Designing a minibinder against 7,8-dihydroneopterin aldolase

Target, 7,8-dihydroneopterin aldolase: MTERRAPDRIAVRGLTAHAHHGVYAFEREQGQTFRVDAVLELDTIPAAAGDDLERTVNYAELAQRLHAVLTGEPVDLLETLAQRLVDVCLADPLVDAVEITVHKPEADLGVVFDDVTVTIRRERDPSLPATRELAAGHGDGATGGGRRGTP

Starting binder: GELSLEESIAARREFIAFAEARVARYRALPGLTDEDRASIERLAALIEEQRRYVNSPDSDEYHRLARRFRELARDFRQRYLRRLLRAAQQ

A model of the two together, with the target as the first chain:
């Protein structure tokens, strides 16, 4: 009757912006409201054990980077946008996995509905530390500082 | 990425066509209340206002009206859907 401990989570929910994603010309021209939820999986025990901000995700900086992607270069598909948001989250080496939900509530589906979403979950490639080791001998490891005050 | 004025006008006409079709579908929904009908009439009025600005070189007023249309359409859908869900739970 032994169970593994479920992963700890930190969430940034309801990140909202006006953006121009979509396949229709009017979507690109006028934009609409999009909303993003990001749920990060990580081990929070080291940070909590020492009350150590360096051992957890800086969610204020993360929210700003996600917002920049959300309001940045338009894409056709919500799936593409969601993957770009995943890439932002997984750039932080402390994040083991992320679930991204992109909401497009102002879409016209021709029927009455509540919301349109795409949800994806991605895990960190276990080979990234090995990939980093394979690339070792250069400044490639500097990416670990981004959360901790990289502008 | 910048749109020419001609491309912007075409995009605005596309939105108006979609908006007109959406209003027509809303009018055909069953169980509309007087509040629902008033909302649909406001949406129709917004389409007419947007049409006045379709050709404008300055996009600000057109975009303000289009945003208002999207907001009102969303508010109407949420109210209508909530009422259907409450009736189904009875």
């Amino acid at each position: 009757m032994t169970e593994r401990r479920a992963p700890d989570r930190i969430a940034v929910r309801g990140l909202t912006a006006h953006a121009h994603h979509g396949v229709y010309a009017f979507e690109r021209e006028q934009g609409q409201t999009f909303r993003v939820d990001a749920v990060l999986e990580l081990d929070t025990i080291p940070a909590a054990a020492g009350d150590d901000l360096e051992r957890t995700v800086n969610y204020a900086e993360l929210a700003q980077r996600l917002h920049a992607v959300l309001t940045g270069e338009p894409v056709d598909l919500l799936e593409t946008l969601a993957q770009r948001l995943v890439d932002v989250c997984l750039a932080d080496p402390l994040v083991d996995a992320v679930e991204i939900t992109v909401h497009k509530p102002e879409a016209d589906l021709g029927v009455v509905f509540d919301d349109v979403t795409v949800t994806i979950r991605r895990e960190r490639d276990p080979s990234l530390p090995a990939t980093r080791e394979l690339a070792a001998g250069h400044g490639d490891g500097a990416t670990g500082g981004g959360r901790r005050g990289t502008p | 990425g910048e749109l020419s004025l001609e491309e912007s006008i075409a995009a605005r006409r596309e939105f108006i066509a979609f908006a007109e079709a959406r209003v027509a579908r809303y009018r055909a929904l069953p169980g509309l209340t007087d509040e629902d009908r008033a909302s649909i009439e406001r949406l129709a009025a917004l389409i007419e206002e947007q049409r006045r600005y379709v050709n404008s070189p300055d996009s600000d007023e057109y975009h303000r009206l289009a945003r208002r249309f999207r907001e009102l359409a969303r508010d109407f859908r949420q109210r209508y859907l909530r009422r259907l869900l409450r009736a189904a739970q009875q």

All structures and binding effects here were computed, not measured.

1. The first candidate put glutamine in place of the binder's Arg22 and glutamate in place of Arg68, with no effect on affinity expected. Arg22, on helix 1, had formed a salt bridge with target Asp108, whereas Gln22 kept no lasting contact. Position 68 engaged the target in neither form. The bridge seemed dispensable, and the starting design stayed.

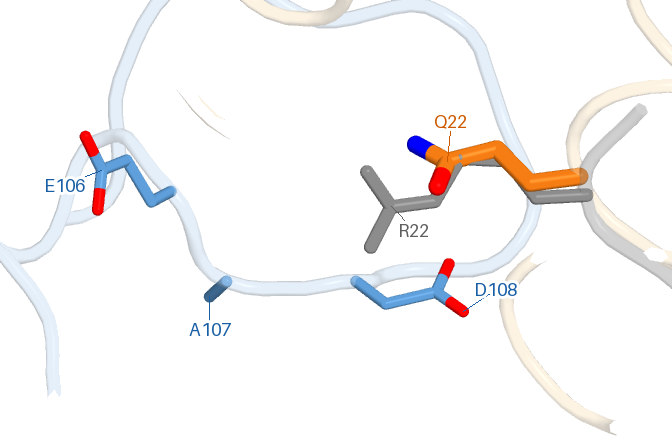
Glutamine in place of Arg22 near target Glu106, Ala107 and Asp108, with the old side chain gray, the new one orange and target residues blue. Only one of the repeated predictions is pictured each time, with dashes for its possible hydrogen bonds; a bond that most other predictions lack is treated as absent in the text.

2. The variant with histidine in place of Arg74 and serine in place of Arg77 was predicted to bind about as well as the start. These shorter helix 3 residues only grazed the target, giving up Arg77's hydrogen bonds to the backbone of target Pro105 and Phe113. Removing a positive charge near target Arg35, and a new bond from binder Gln78 to target Asp114, may have compensated. Neither replacement was kept.

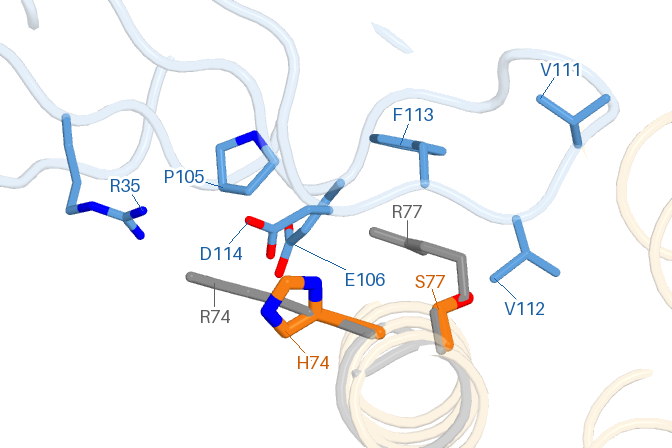
Histidine at 74 and serine at 77, with target Arg35, Pro105 and Val112 to Asp114.

3. Computationally, the binder carrying tyrosine in place of both Phe15 and Leu81 compared unfavorably with the start and was dropped. Tyr15 still lay against target Phe26 and Gln30, and Tyr81 added contact with target Val112. However, binder His63 and Arg77 lost hydrogen bonds to the target backbone, suggesting that the larger side chains disturbed the fit.

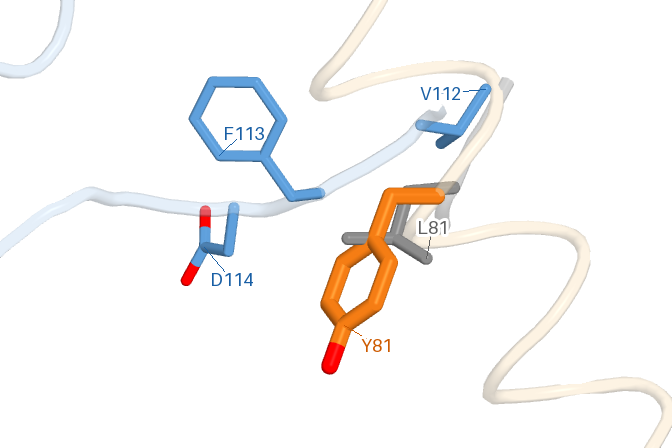
Tyrosine in place of Leu81, with target Val112, Phe113 and Asp114.

4. With aspartate in place of Arg22, glutamate in place of Arg25 and leucine in place of Arg77, the binder was predicted to hold far more loosely and was discarded. It could not be placed reliably, so its new contacts were unknown. Arg22 and Arg25 had paired with target Asp108, which acids would plausibly repel, and leucine could not reproduce Arg77's hydrogen bonds.

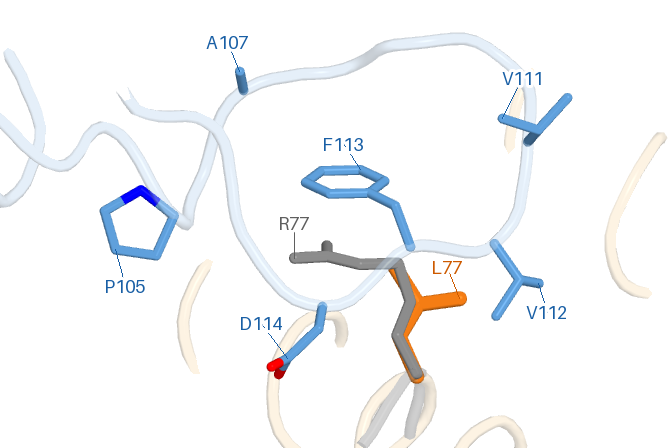
Leucine in place of Arg77, overlaid on the earlier design's pose beside target Pro105, Val112 and Phe113.

5. The predicted effect of methionine in place of Phe18 and glutamine in place of Arg77 was beneficial. Met18 retained the contacts with target Tyr24 and Phe26, and Gln77 those with target Val112 and Phe113, while binder Arg74 gained a salt bridge to target Asp114. Flexible methionine may have fitted the aromatic patch more easily, though neither replacement was tested alone. This became the best design so far.

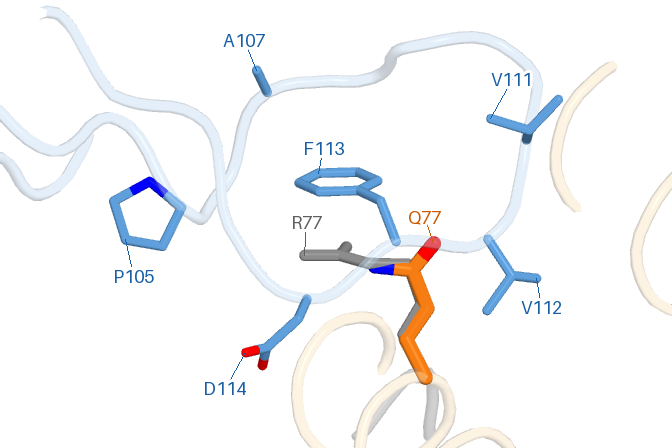
Glutamine in place of Arg77, with target Pro105 and Val111 to Asp114.

6. The variant with phenylalanine in place of Leu3, alanine in place of Arg67 and arginine in place of Gln78 was modelled as binding better. Phe3, in the opening loop, reached target Arg28 as well as Glu29. Arg78 turned a glancing contact with target Asp114 into a salt bridge, while position 67 stayed out of the interface. Broader packing and charge pairing could both have helped, and all three were carried forward.

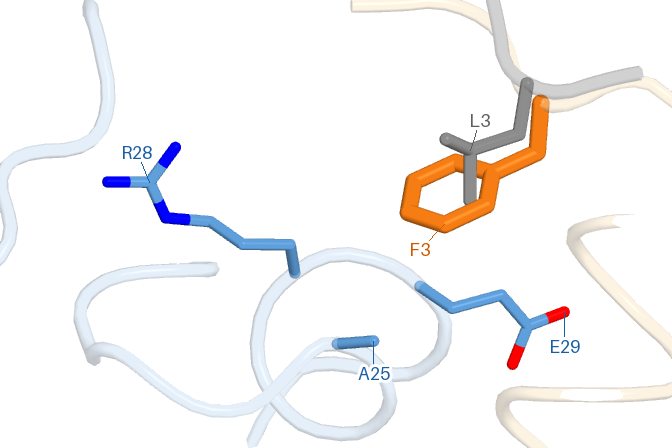
Phenylalanine in place of Leu3, with target Ala25, Arg28 and Glu29.

7. In the calculations, the binder with lysine in place of Ala11 and alanine in place of Arg70 compared very unfavorably with the best design so far. No dependable complex emerged, and it was dropped. Ala11 had nestled against target Ala25, Phe26 and Glu29, where lysine may not fit. Alanine at 70 could supply neither arginine's salt bridge to target Glu106 nor its hydrogen bond to the backbone of target Gly31.

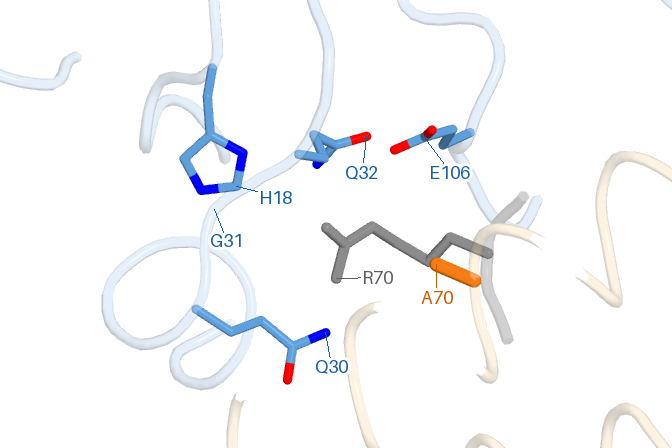
Alanine in place of Arg70, with target Gly31, Gln32 and Glu106.

8. With tyrosine in place of Met18 and phenylalanine in place of Tyr26, the binder was expected to bind as before. Tyr18 left target Tyr24 and bonded to the backbone of target Asp108, with which binder Arg22 paired again. Binder position 26 let go of target Val112, and Arg78 lost its salt bridge. The changes apparently cancelled, and neither replacement was retained.

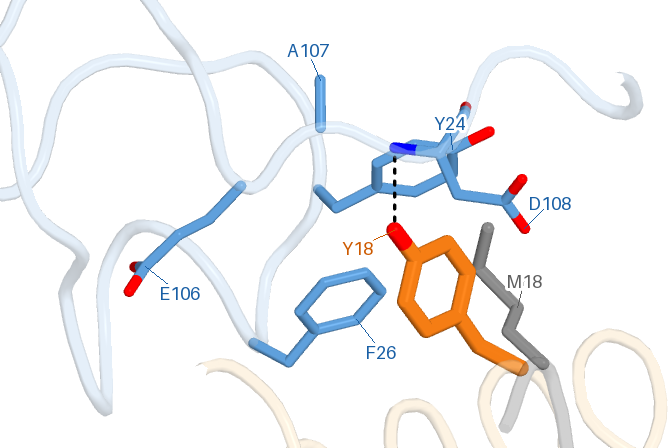
Tyrosine in place of Met18, with target Tyr24, Phe26 and Asp108.

9. The computed effect of histidine in place of Phe3 and phenylalanine in place of Gln77 was strongly detrimental, and both were rejected. Without a trustworthy structure, the cause was uncertain. Gln77 had by now been modelled hydrogen bonding to the backbone of target Phe113, which a phenyl ring cannot do, and histidine may have covered target Arg28 and Glu29 less well.

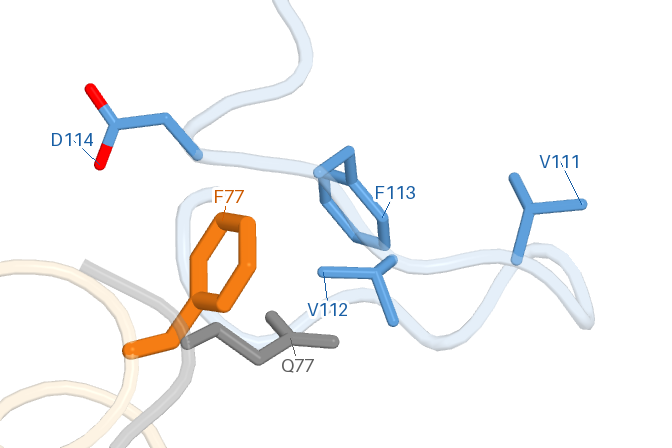
Phenylalanine in place of Gln77, with target Val111 to Asp114.

10. The variant with asparagine in place of Arg83 and glutamine in place of Leu84 was predicted to bind better. Neither position, late in helix 3, touched the target consistently before or after, so the contacts did not explain the gain. This became the best design so far.

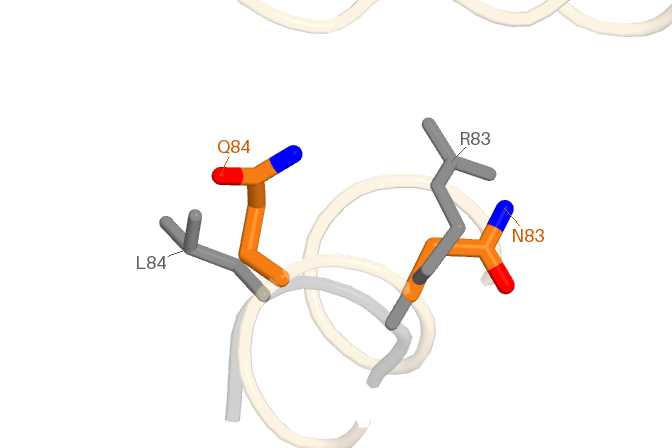
Asparagine at 83 and glutamine at 84, with no target residue near enough to draw.

11. Computationally, the binder carrying aspartate in place of Glu71, isoleucine in place of Arg74 and phenylalanine in place of Leu81 bound much less favorably and was set aside. Ile74 touched target Pro105 and Glu106, but Asp71 sat close to that same glutamate, and binder Arg78 approached target Arg35. Phe81 lost leucine's contacts with target Val112 and Phe113. Repulsion and poorer packing probably both contributed.

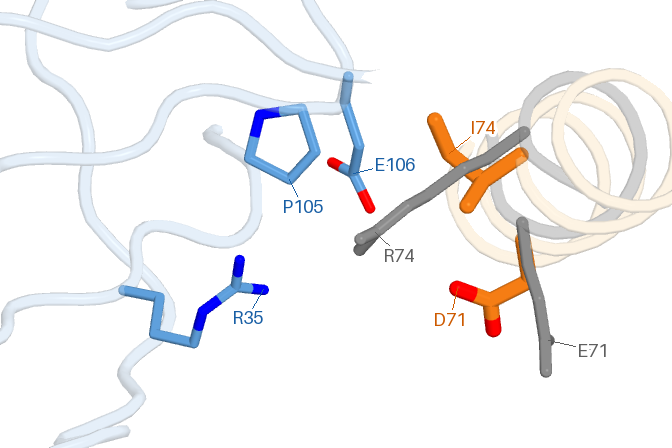
Aspartate at 71 and isoleucine at 74, with target Arg35, Pro105 and Glu106.

12. With leucine in place of Glu14 and valine in place of Phe15, modelled binding became far looser. Leu14 could not make glutamate's hydrogen bonds to the backbone of target Ala25 and Phe26, and Val15 fell short of target Gln30. Binder Arg12 also lost its salt bridge to target Glu29, suggesting that helix 1 sat less snugly. Both replacements were dropped.

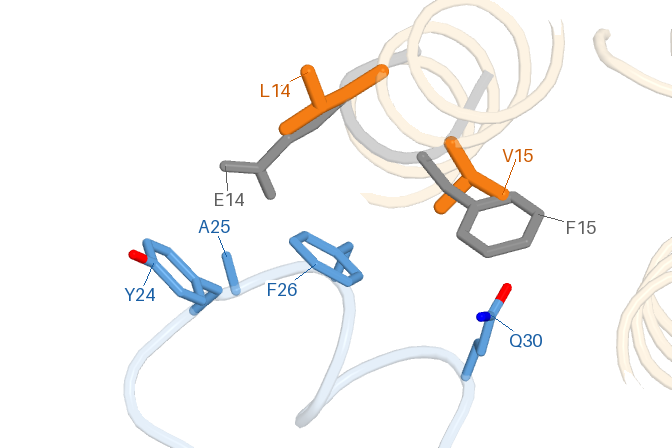
Leucine at 14 and valine at 15, with target Tyr24, Ala25, Phe26 and Gln30.

13. The expected effect of tyrosine in place of Glu14 and asparagine in place of Phe15 was severely detrimental. Tyr14 rested on target Tyr24 and Phe26, and Asn15 hydrogen bonded to target Gln30. These gains apparently could not repay the loss of glutamate's backbone bonds and phenylalanine's ring, and the candidate was discarded.

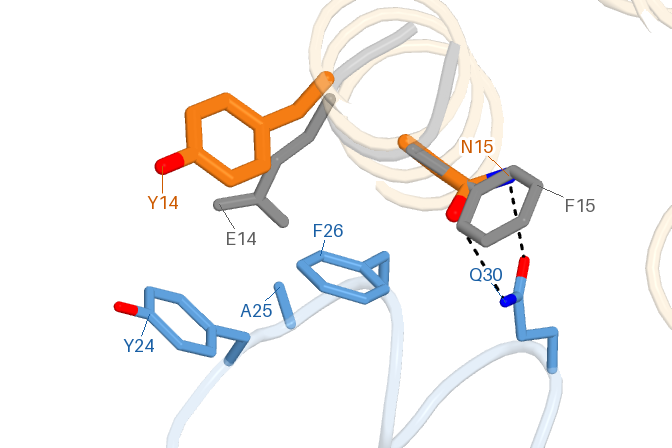
Tyrosine at 14 and asparagine at 15, with target Tyr24, Ala25, Phe26 and Gln30.

14. The variant with arginine in place of Ser8, glutamine in place of Glu14 and tyrosine in place of Leu81 was predicted to bind worse and was not kept. Arg8 still touched target Glu29. Gln14 preserved the bonds to the target backbone, though a neutral amide may accept them more weakly than a carboxylate. Tyr81 lost contact with target Val112 and Phe113, another possible cause.

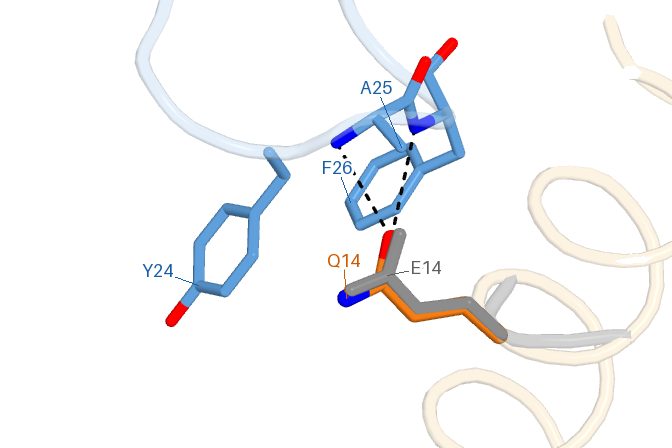
Glutamine in place of Glu14, with target Tyr24, Ala25 and Phe26.

15. In the calculations, the binder with lysine in place of Glu14, arginine in place of Glu71 and asparagine in place of Arg78 fared far worse than the best design so far. Lys14 lay against target Tyr24 and Phe26 without the backbone bonds, and Asn78 merely brushed target Asp114, forfeiting the salt bridge. Arg71 found no stable partner. The lost polar contacts likely mattered, and nothing was carried forward.

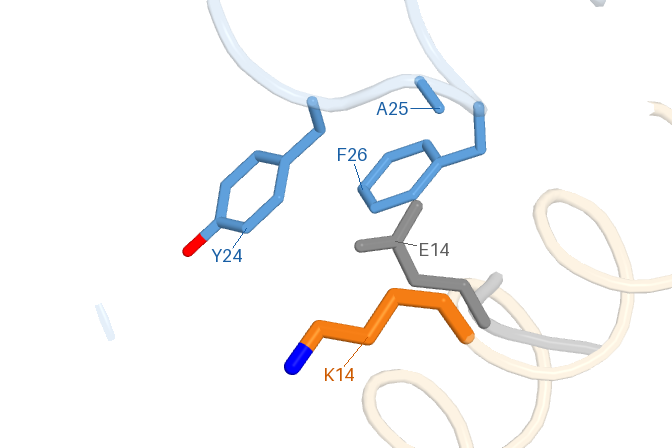
Lysine in place of Glu14, with target Tyr24, Ala25 and Phe26.

16. With glutamine in place of Glu14, tyrosine in place of Arg74 and glutamine in place of Arg78, the binder was predicted to bind more loosely and was passed over. Tyr74 stayed on target Pro105, and Gln78 traded the salt bridge to target Asp114 for hydrogen bonds. This time Gln14 lacked the backbone bonds, and binder Gln77 came away from target Phe113, either of which could have hurt.

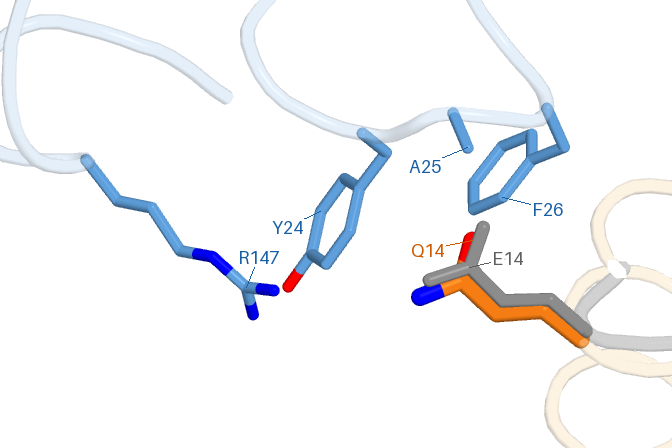
Glutamine in place of Glu14, with target Tyr24, Ala25, Phe26 and Arg147.

The best design overall was candidate 10, which included the replacements from candidates 5 and 6 and was predicted to bind far better than the start: GEFSLEESIAARREFIAMAEARVARYRALPGLTDEDRASIERLAALIEEQRRYVNSPDSDEYHRLAARFRELARDFQRRYLRNQLRAAQQ

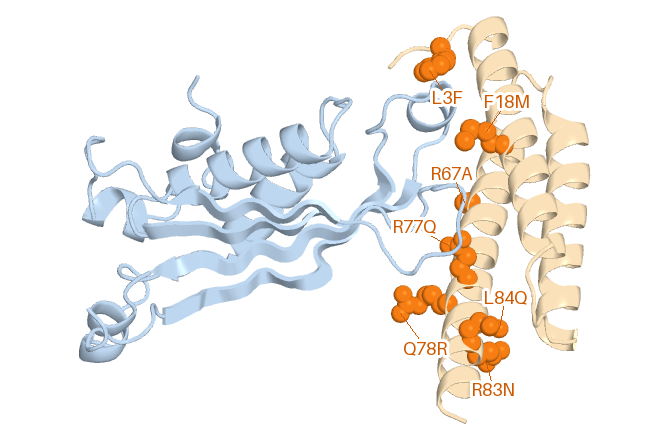
The final complex, with the target pale blue, the binder pale orange and side chains that differ from the start as orange spheres.

Since replacements always came in groups, the preferences at single positions were inferred. On binder helix 1, the predictions favored glutamate at 14 to accept hydrogen bonds from the backbone of target Ala25 and Phe26, with a small residue at 11 and hydrophobic Phe15 and Met18 around target Phe26. They also favored designs retaining Arg12 and Arg25 opposite target Glu29 and Asp108, with Phe3 extending the contact from the opening loop.

On helix 3, the favored design paired Arg70 and Arg78 with target Glu106 and Asp114, bonded His63 to target Glu29, and set polar Gln77 and aliphatic Leu81 along target Val112 and Phe113. The predictions argued against replacing Glu14, Phe15 or Arg70, and against lysine at 11, acids facing target Asp108, large hydrophobic residues at 74 or 77, and aromatic rings at 81.